Side-chain changes in a minibinder designed against FlgN

The target was the flagellar protein FlgN from Gammaproteobacteria.

Target sequence: MNIIELEQHLILQQQQSQQLIALLEQENHALIEREPEKIQALAESKQQLLIAINDCDQKIKLLLAPDLTLPAELLELKTSIDNNIKLSQQKNEINGRAIDLSISSIERLQSSLIKKRAGNSMTYNQKGKTQGSSARGGYISA

Starting binder sequence: MSIEEEIEELEKIKERLKEKMKEYKEIIEEVGEELKEDDDERIRTRLLLYMNNYITTKILLLMAIVAIMMLEIELEKENQ

All structures and binding effects described here are model predictions, and experiments might show otherwise.

In the first step, R44K was predicted to give a much poorer binder than the reference, meaning the best design so far, here the starting one. Arg44, in the binder's second helix, had formed a salt bridge with target Asp82 and lain against Ile85 and the like-charged Lys86. Lysine kept the charge but only grazed target Gln89. The binder also shifted, separating its Arg42 from target Lys61 and its Glu72 from target Gln110, so the cost may have come from this wider rearrangement. Arg44 was retained.

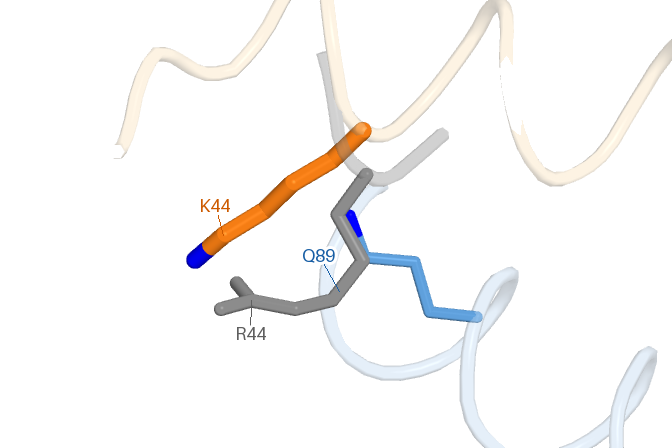
R44K near target Gln89, with the old binder laid onto the new pose, the old side chain in gray, the new one in orange and target residues in blue. The close-ups each come from a single predicted structure, whose polar contacts are dashed; some don't hold up in repeat predictions, and the text doesn't count them.

The I59N variant was modelled as a far worse binder than the reference. Ile59, further along the same helix, had rested against target Ile39 and Ile99, whereas the asparagine variant could not be placed reliably on the target. A polar amide is probably a poor partner for these hydrocarbon side chains. The change was discarded.

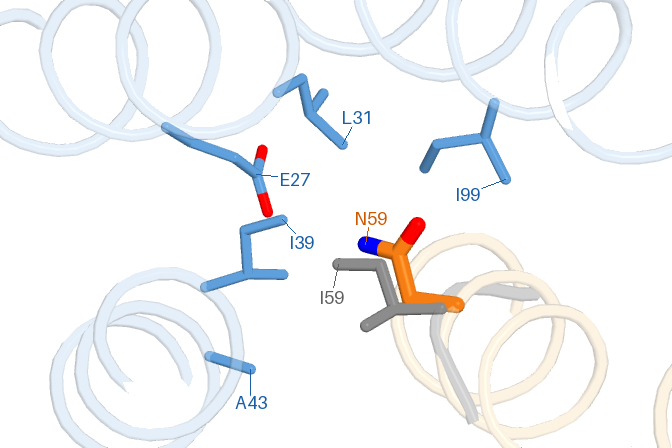
I59N with target Glu27, Leu31, Ile39, Ala43 and Ile99, the variant laid onto the earlier design's pose.

In the M69V variant, the predicted interaction with the target was greatly strengthened. Met69, toward the end of the second helix, had touched target Ile106 and Leu109. Valine kept these partners and added target Gln110, although elsewhere binder Glu41 came near the like-charged target Asp57. A compact nonpolar side chain may fit this patch more snugly than a long, flexible one. This variant became the reference.

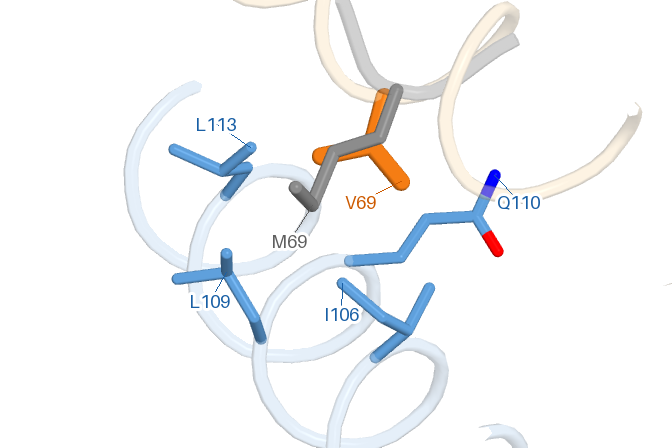
M69V with target Ile106, Leu109, Gln110 and Leu113.

With V69I, the binder was expected to bind much less strongly. Isoleucine retained target Gln110 but lost Ile106 and Leu109, and the binder moved. Its Ile55 reached target Ile99, but its Leu61 left target Ile103, its Leu62 left Ile99, and its Glu72 lost the hydrogen bond to Gln110. The site seemed to have little room for even one more carbon on a branched side chain, and Val69 stayed.

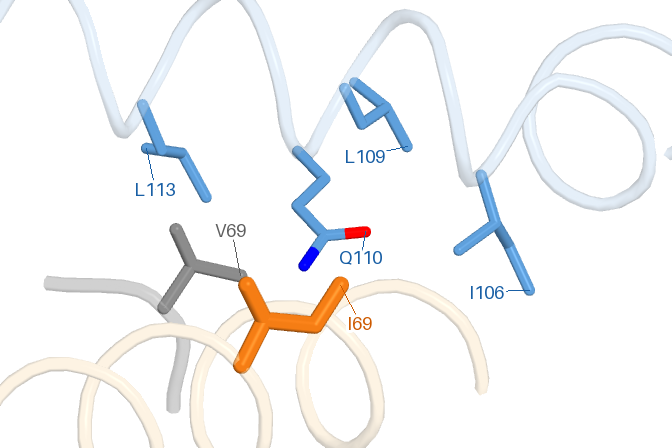
V69I with target Ile106, Leu109, Gln110 and Leu113.

Taken together, R44H and E76F appeared to disfavor predicted binding strongly. In the reference, binder Arg44 lay against target Ile85 and Lys86, and binder Glu76, at the far end of the helix, against target Arg117. The variant had no dependable bound arrangement. Phenylalanine removed a negative charge beside that arginine and histidine brought a ring to position 44, but their effects could not be separated. Neither was kept.

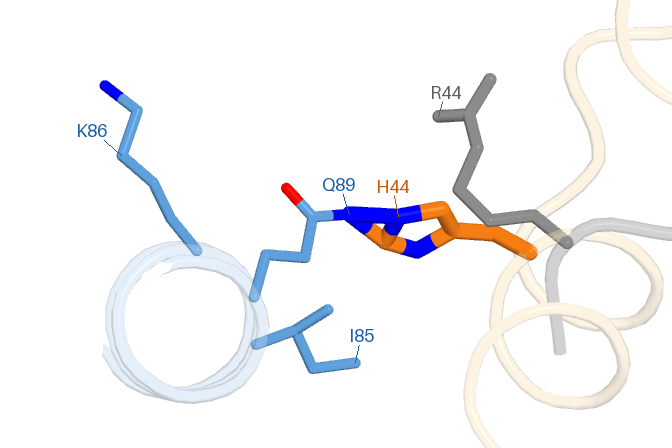
R44H with target Ile85, Lys86 and Gln89.

Against the reference, the pair L49Q and E72R was predicted to leave a poorer binder. Binder Leu49 had contacted target Leu50 and Asn54, while glutamine only brushed Leu50. Binder Glu72 had hydrogen-bonded to target Gln110, which arginine scarcely reached. Binder Thr45 also left target Asn54. New contacts from binder Ile55 to target Asn92 and binder Ile65 to target Ile103 apparently did not compensate, nor did the separation of binder Glu41 from target Asp57. Either change could have been responsible, and both were dropped.

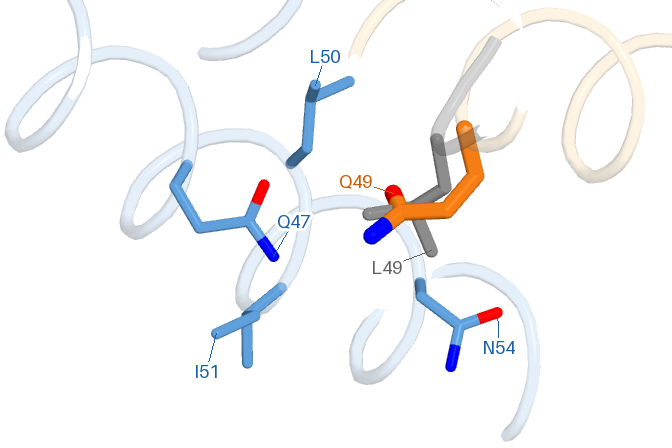
L49Q with target Gln47, Leu50, Ile51 and Asn54.

The L75F variant was computed to be a much worse binder than the reference. Leu75, near the end of the second helix, had only skimmed target Arg117, and phenylalanine found no lasting partner. Binder Thr45, far away, lost its contact with target Asn54. These small differences did not explain so large an effect. Leu75 was retained.

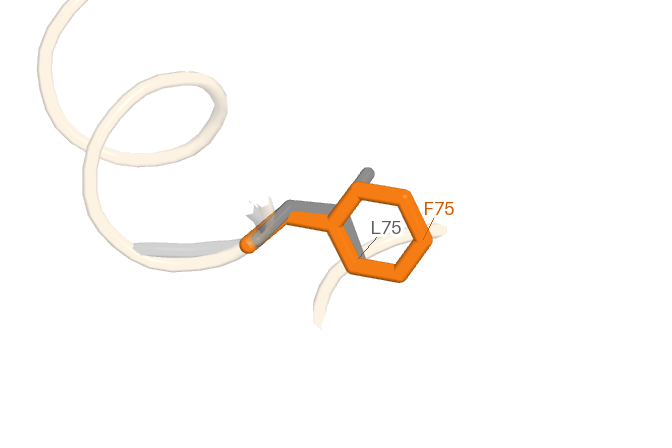
L75F, with the old binder laid onto the new pose and no target residue close enough to be drawn.

In the L61M variant, the modelled interaction was greatly weakened. Binder Leu61 had leaned on target Ile103, but methionine made no consistent contact. The binder shifted, and its neighboring Leu62 lost target Ile99. As both side chains are nonpolar, the branched shape of leucine may have been what helped to seat this part of the helix. The reference was unchanged.

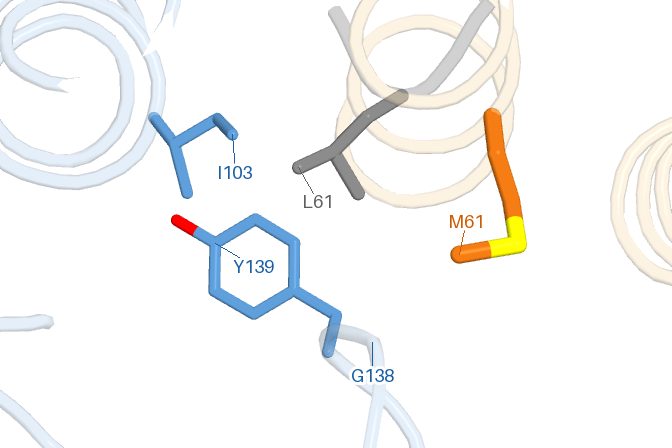
L61M with target Ile103, Gly138 and Tyr139.

With K58N and L62Q, the binder was expected to bind far less strongly. Binder Lys58 had lain along target Ile99 and Asp100, forming a salt bridge with the latter, and binder Leu62 had covered target Ile99, Ser102 and Ile103. No reliable complex emerged for the variant. The two amides removed both a charge pair and nonpolar cover from one stretch of target helix, which plausibly explained the loss, though the share of each was unknown. Both changes were discarded.

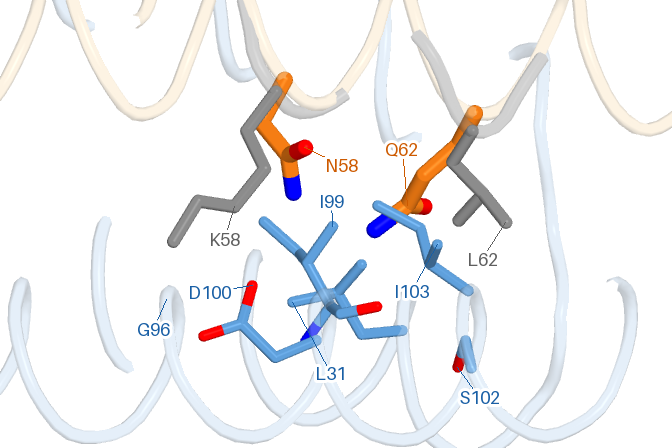
K58N and L62Q with target Leu31, Gly96, Ile99, Asp100, Ser102 and Ile103, the variant laid onto the earlier design's pose.

Taken on its own, R44A appeared to be about neutral for predicted binding. The contacts of binder Arg44 with target Ile85 and Lys86 gave way to a backbone hydrogen bond with target Gln89, and a positive charge near Lys86 was removed. The arginine therefore seemed dispensable in this reference, and lost arginine contacts alone were unlikely to explain the earlier lysine result. With no clear gain, Arg44 was kept.

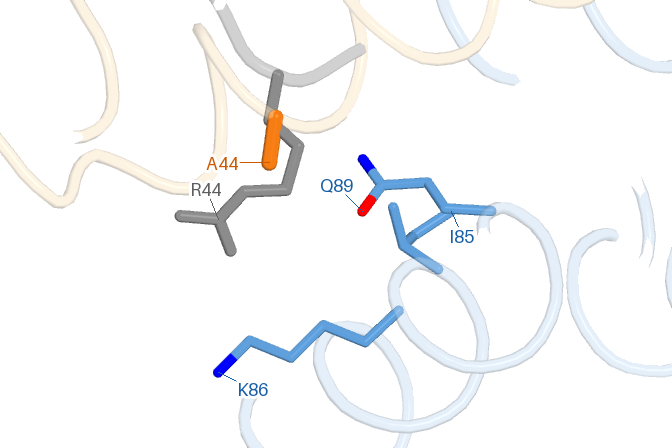
R44A with target Ile85, Lys86 and Gln89.

Against the reference, V69D was predicted to give a much poorer binder. Aspartate still touched target Gln110 but gave up Ile106 and Leu109. Binder Ile73 also lost target Leu113, while binder Ile65 gained target Ile103. Aspartate is close to valine in size, so its charge was the likely problem on this hydrophobic patch. Val69 stayed.

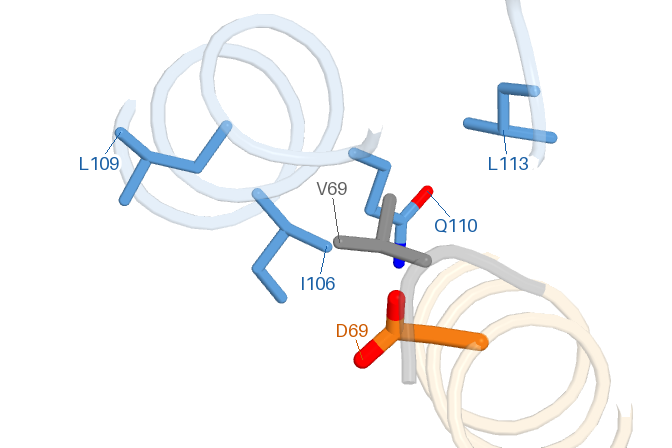
V69D with target Ile106, Leu109, Gln110 and Leu113.

The V69R variant was modelled as a far worse binder than the reference. Arginine held none of valine's contacts with target Ile106, Leu109 and Gln110. Binder Ile65 again gained target Ile103, but binder Glu72, Ile73 and Arg44 lost their links to target Gln110, Leu113 and Lys86, respectively. Together, the variants at position 69 suggested a need for a side chain that is both small and nonpolar. The change was discarded.

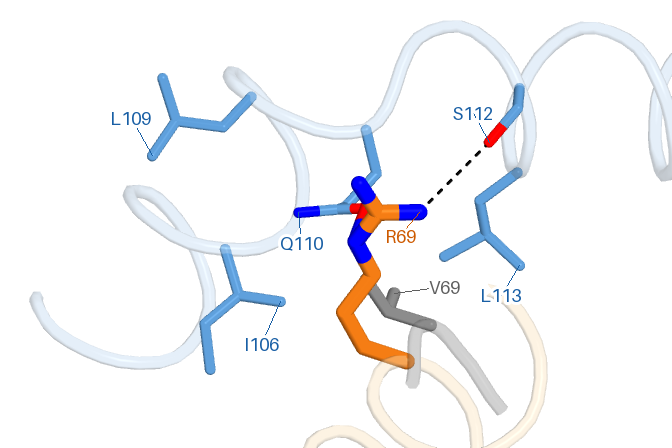
V69R with target Ile106, Leu109, Gln110, Ser112 and Leu113.

In the variant carrying L48A and L62E, the predicted interaction was greatly weakened. Binder Leu48 had sat among target Leu50, Ile85, Ser88 and Gln89, and binder Leu62 against target Ile99, Ser102 and Ile103. The variant could not be positioned with any certainty. Alanine may have left a gap at the first site, and glutamate would have put a charge beside isoleucines at the second, but neither was tested alone. Both leucines were retained at this step.

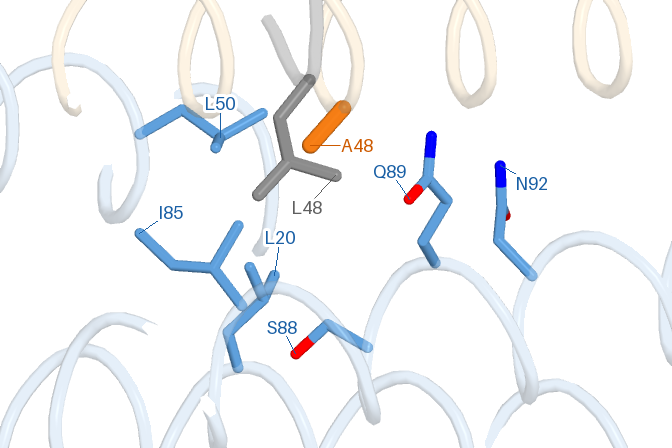
L48A with target Leu20, Leu50, Ile85, Ser88, Gln89 and Asn92.

With L47S, the binder was expected to bind much less strongly. Binder Leu47 had only a glancing contact with target Gln89, yet the serine variant gave no trustworthy placement. That contact did not account for the result, and the leucine may instead have supported the binder's own fold. It was kept.

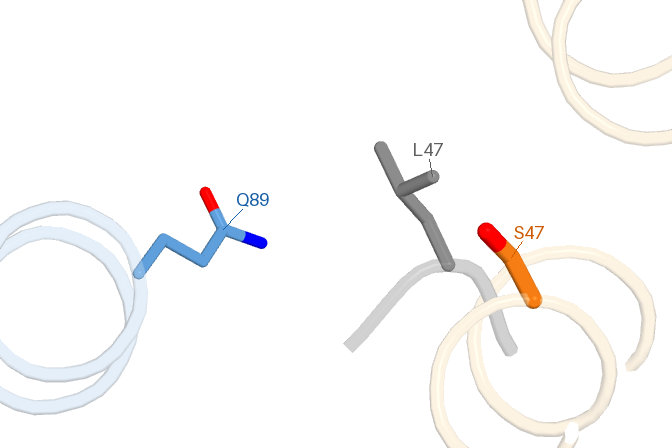
L47S with target Gln89.

By itself, Q80S appeared to leave predicted binding about the same. Neither glutamine nor serine at the binder's flexible C-terminus held on to the target, which was consistent with the lack of effect. A distant contact between binder Arg42 and target Lys61 disappeared without evident cost. The change was not carried forward.

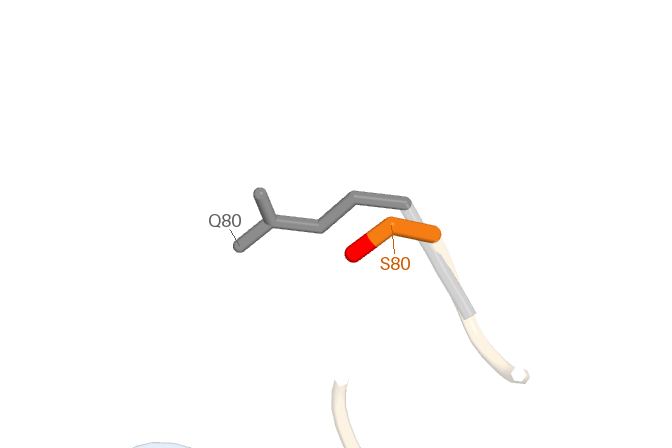
Q80S, with no target residue close enough to be drawn.

Against the reference, L47K was predicted to leave a much poorer binder. The faint contact of binder Leu47 with target Gln89 again offered little explanation, and no dependable complex was obtained. Since a small polar residue and a long charged one fared alike, the position may require nonpolar bulk. Leu47 stayed.

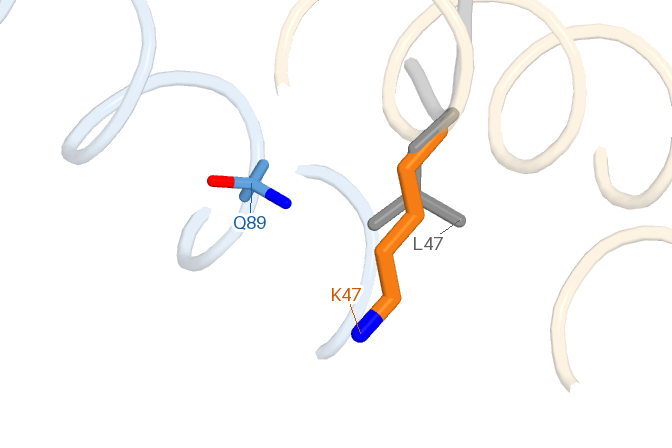
L47K with target Gln89, the variant laid onto the earlier design's pose.

The variant carrying L48V and I55V was computed to be a better binder than the reference. Binder Val48 kept target Ile85 and Gln89 while releasing Leu50 and Ser88. Binder Ile55 had merely grazed target Glu27, Lys46, Asn92, Gly96 and Ile99, whereas valine settled against Asn92 and Gly96. Binder Arg42 left the like-charged target Lys61 and gained a salt bridge with Asp57, a hydrogen bond to Gln13 and contact with Ile60. Binder Glu41 also moved away from target Asp57. The smaller side chains may have let the helix sit closer and pair its charges better, although neither change could be credited alone. Both were kept.

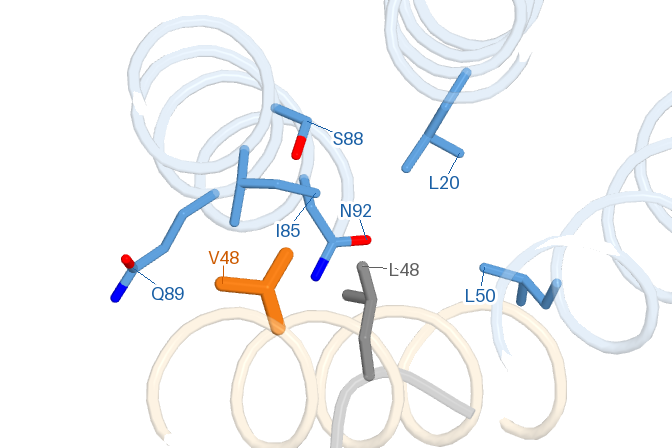
L48V with target Leu20, Leu50, Ile85, Ser88, Gln89 and Asn92.

The best design overall thus carried L48V, I55V and M69V. It was predicted to bind far better than the starting design, and its interface was modelled with confidence.

Final binder sequence: MSIEEEIEELEKIKERLKEKMKEYKEIIEEVGEELKEDDDERIRTRLVLYMNNYVTTKILLLMAIVAIVMLEIELEKENQ

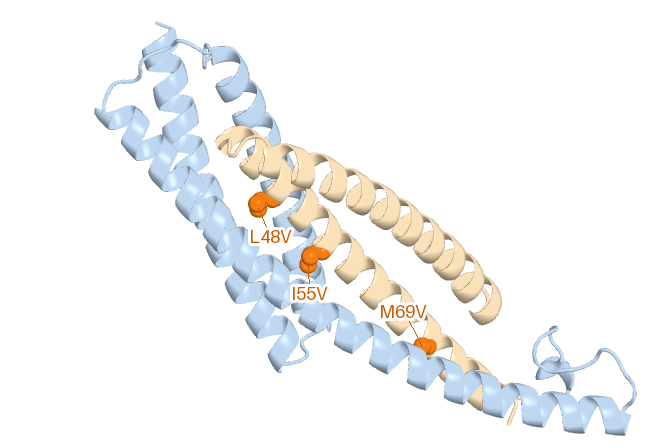
The whole final complex, with the target in pale blue, the binder in pale orange and the side chains that differ from the start as orange spheres.

For this target, the predictions favored a long binder helix with closely fitted nonpolar side chains. Binder Ile59, Leu61 and Leu62 suited the region around target Ile99 and Ile103, and binder Val69 and Ile73 continued that surface over target Ile106 and Leu113. Valine was the best residue tried at position 69, and valines at 48 and 55 were favored as a pair, facing target Ile85 and Gln89, and Asn92 and Gly96, respectively. Polar pairings accompanied this core, though none was shown individually to be essential: binder Glu41 with target Lys78, Arg42 with Asp57, Lys58 with Asp100, Glu72 with Gln110 and Glu76 with Arg117.

The predictions argued against larger or charged residues at binder position 69, asparagine at 59, methionine at 61 and lysine at 44, although alanine at 44 and serine at 80 were tolerated. Polar residues at 62 were also disfavored, but were seen only alongside other changes. Finally, the predictions favored keeping binder Leu47 and Leu75, even though both made little contact with the target.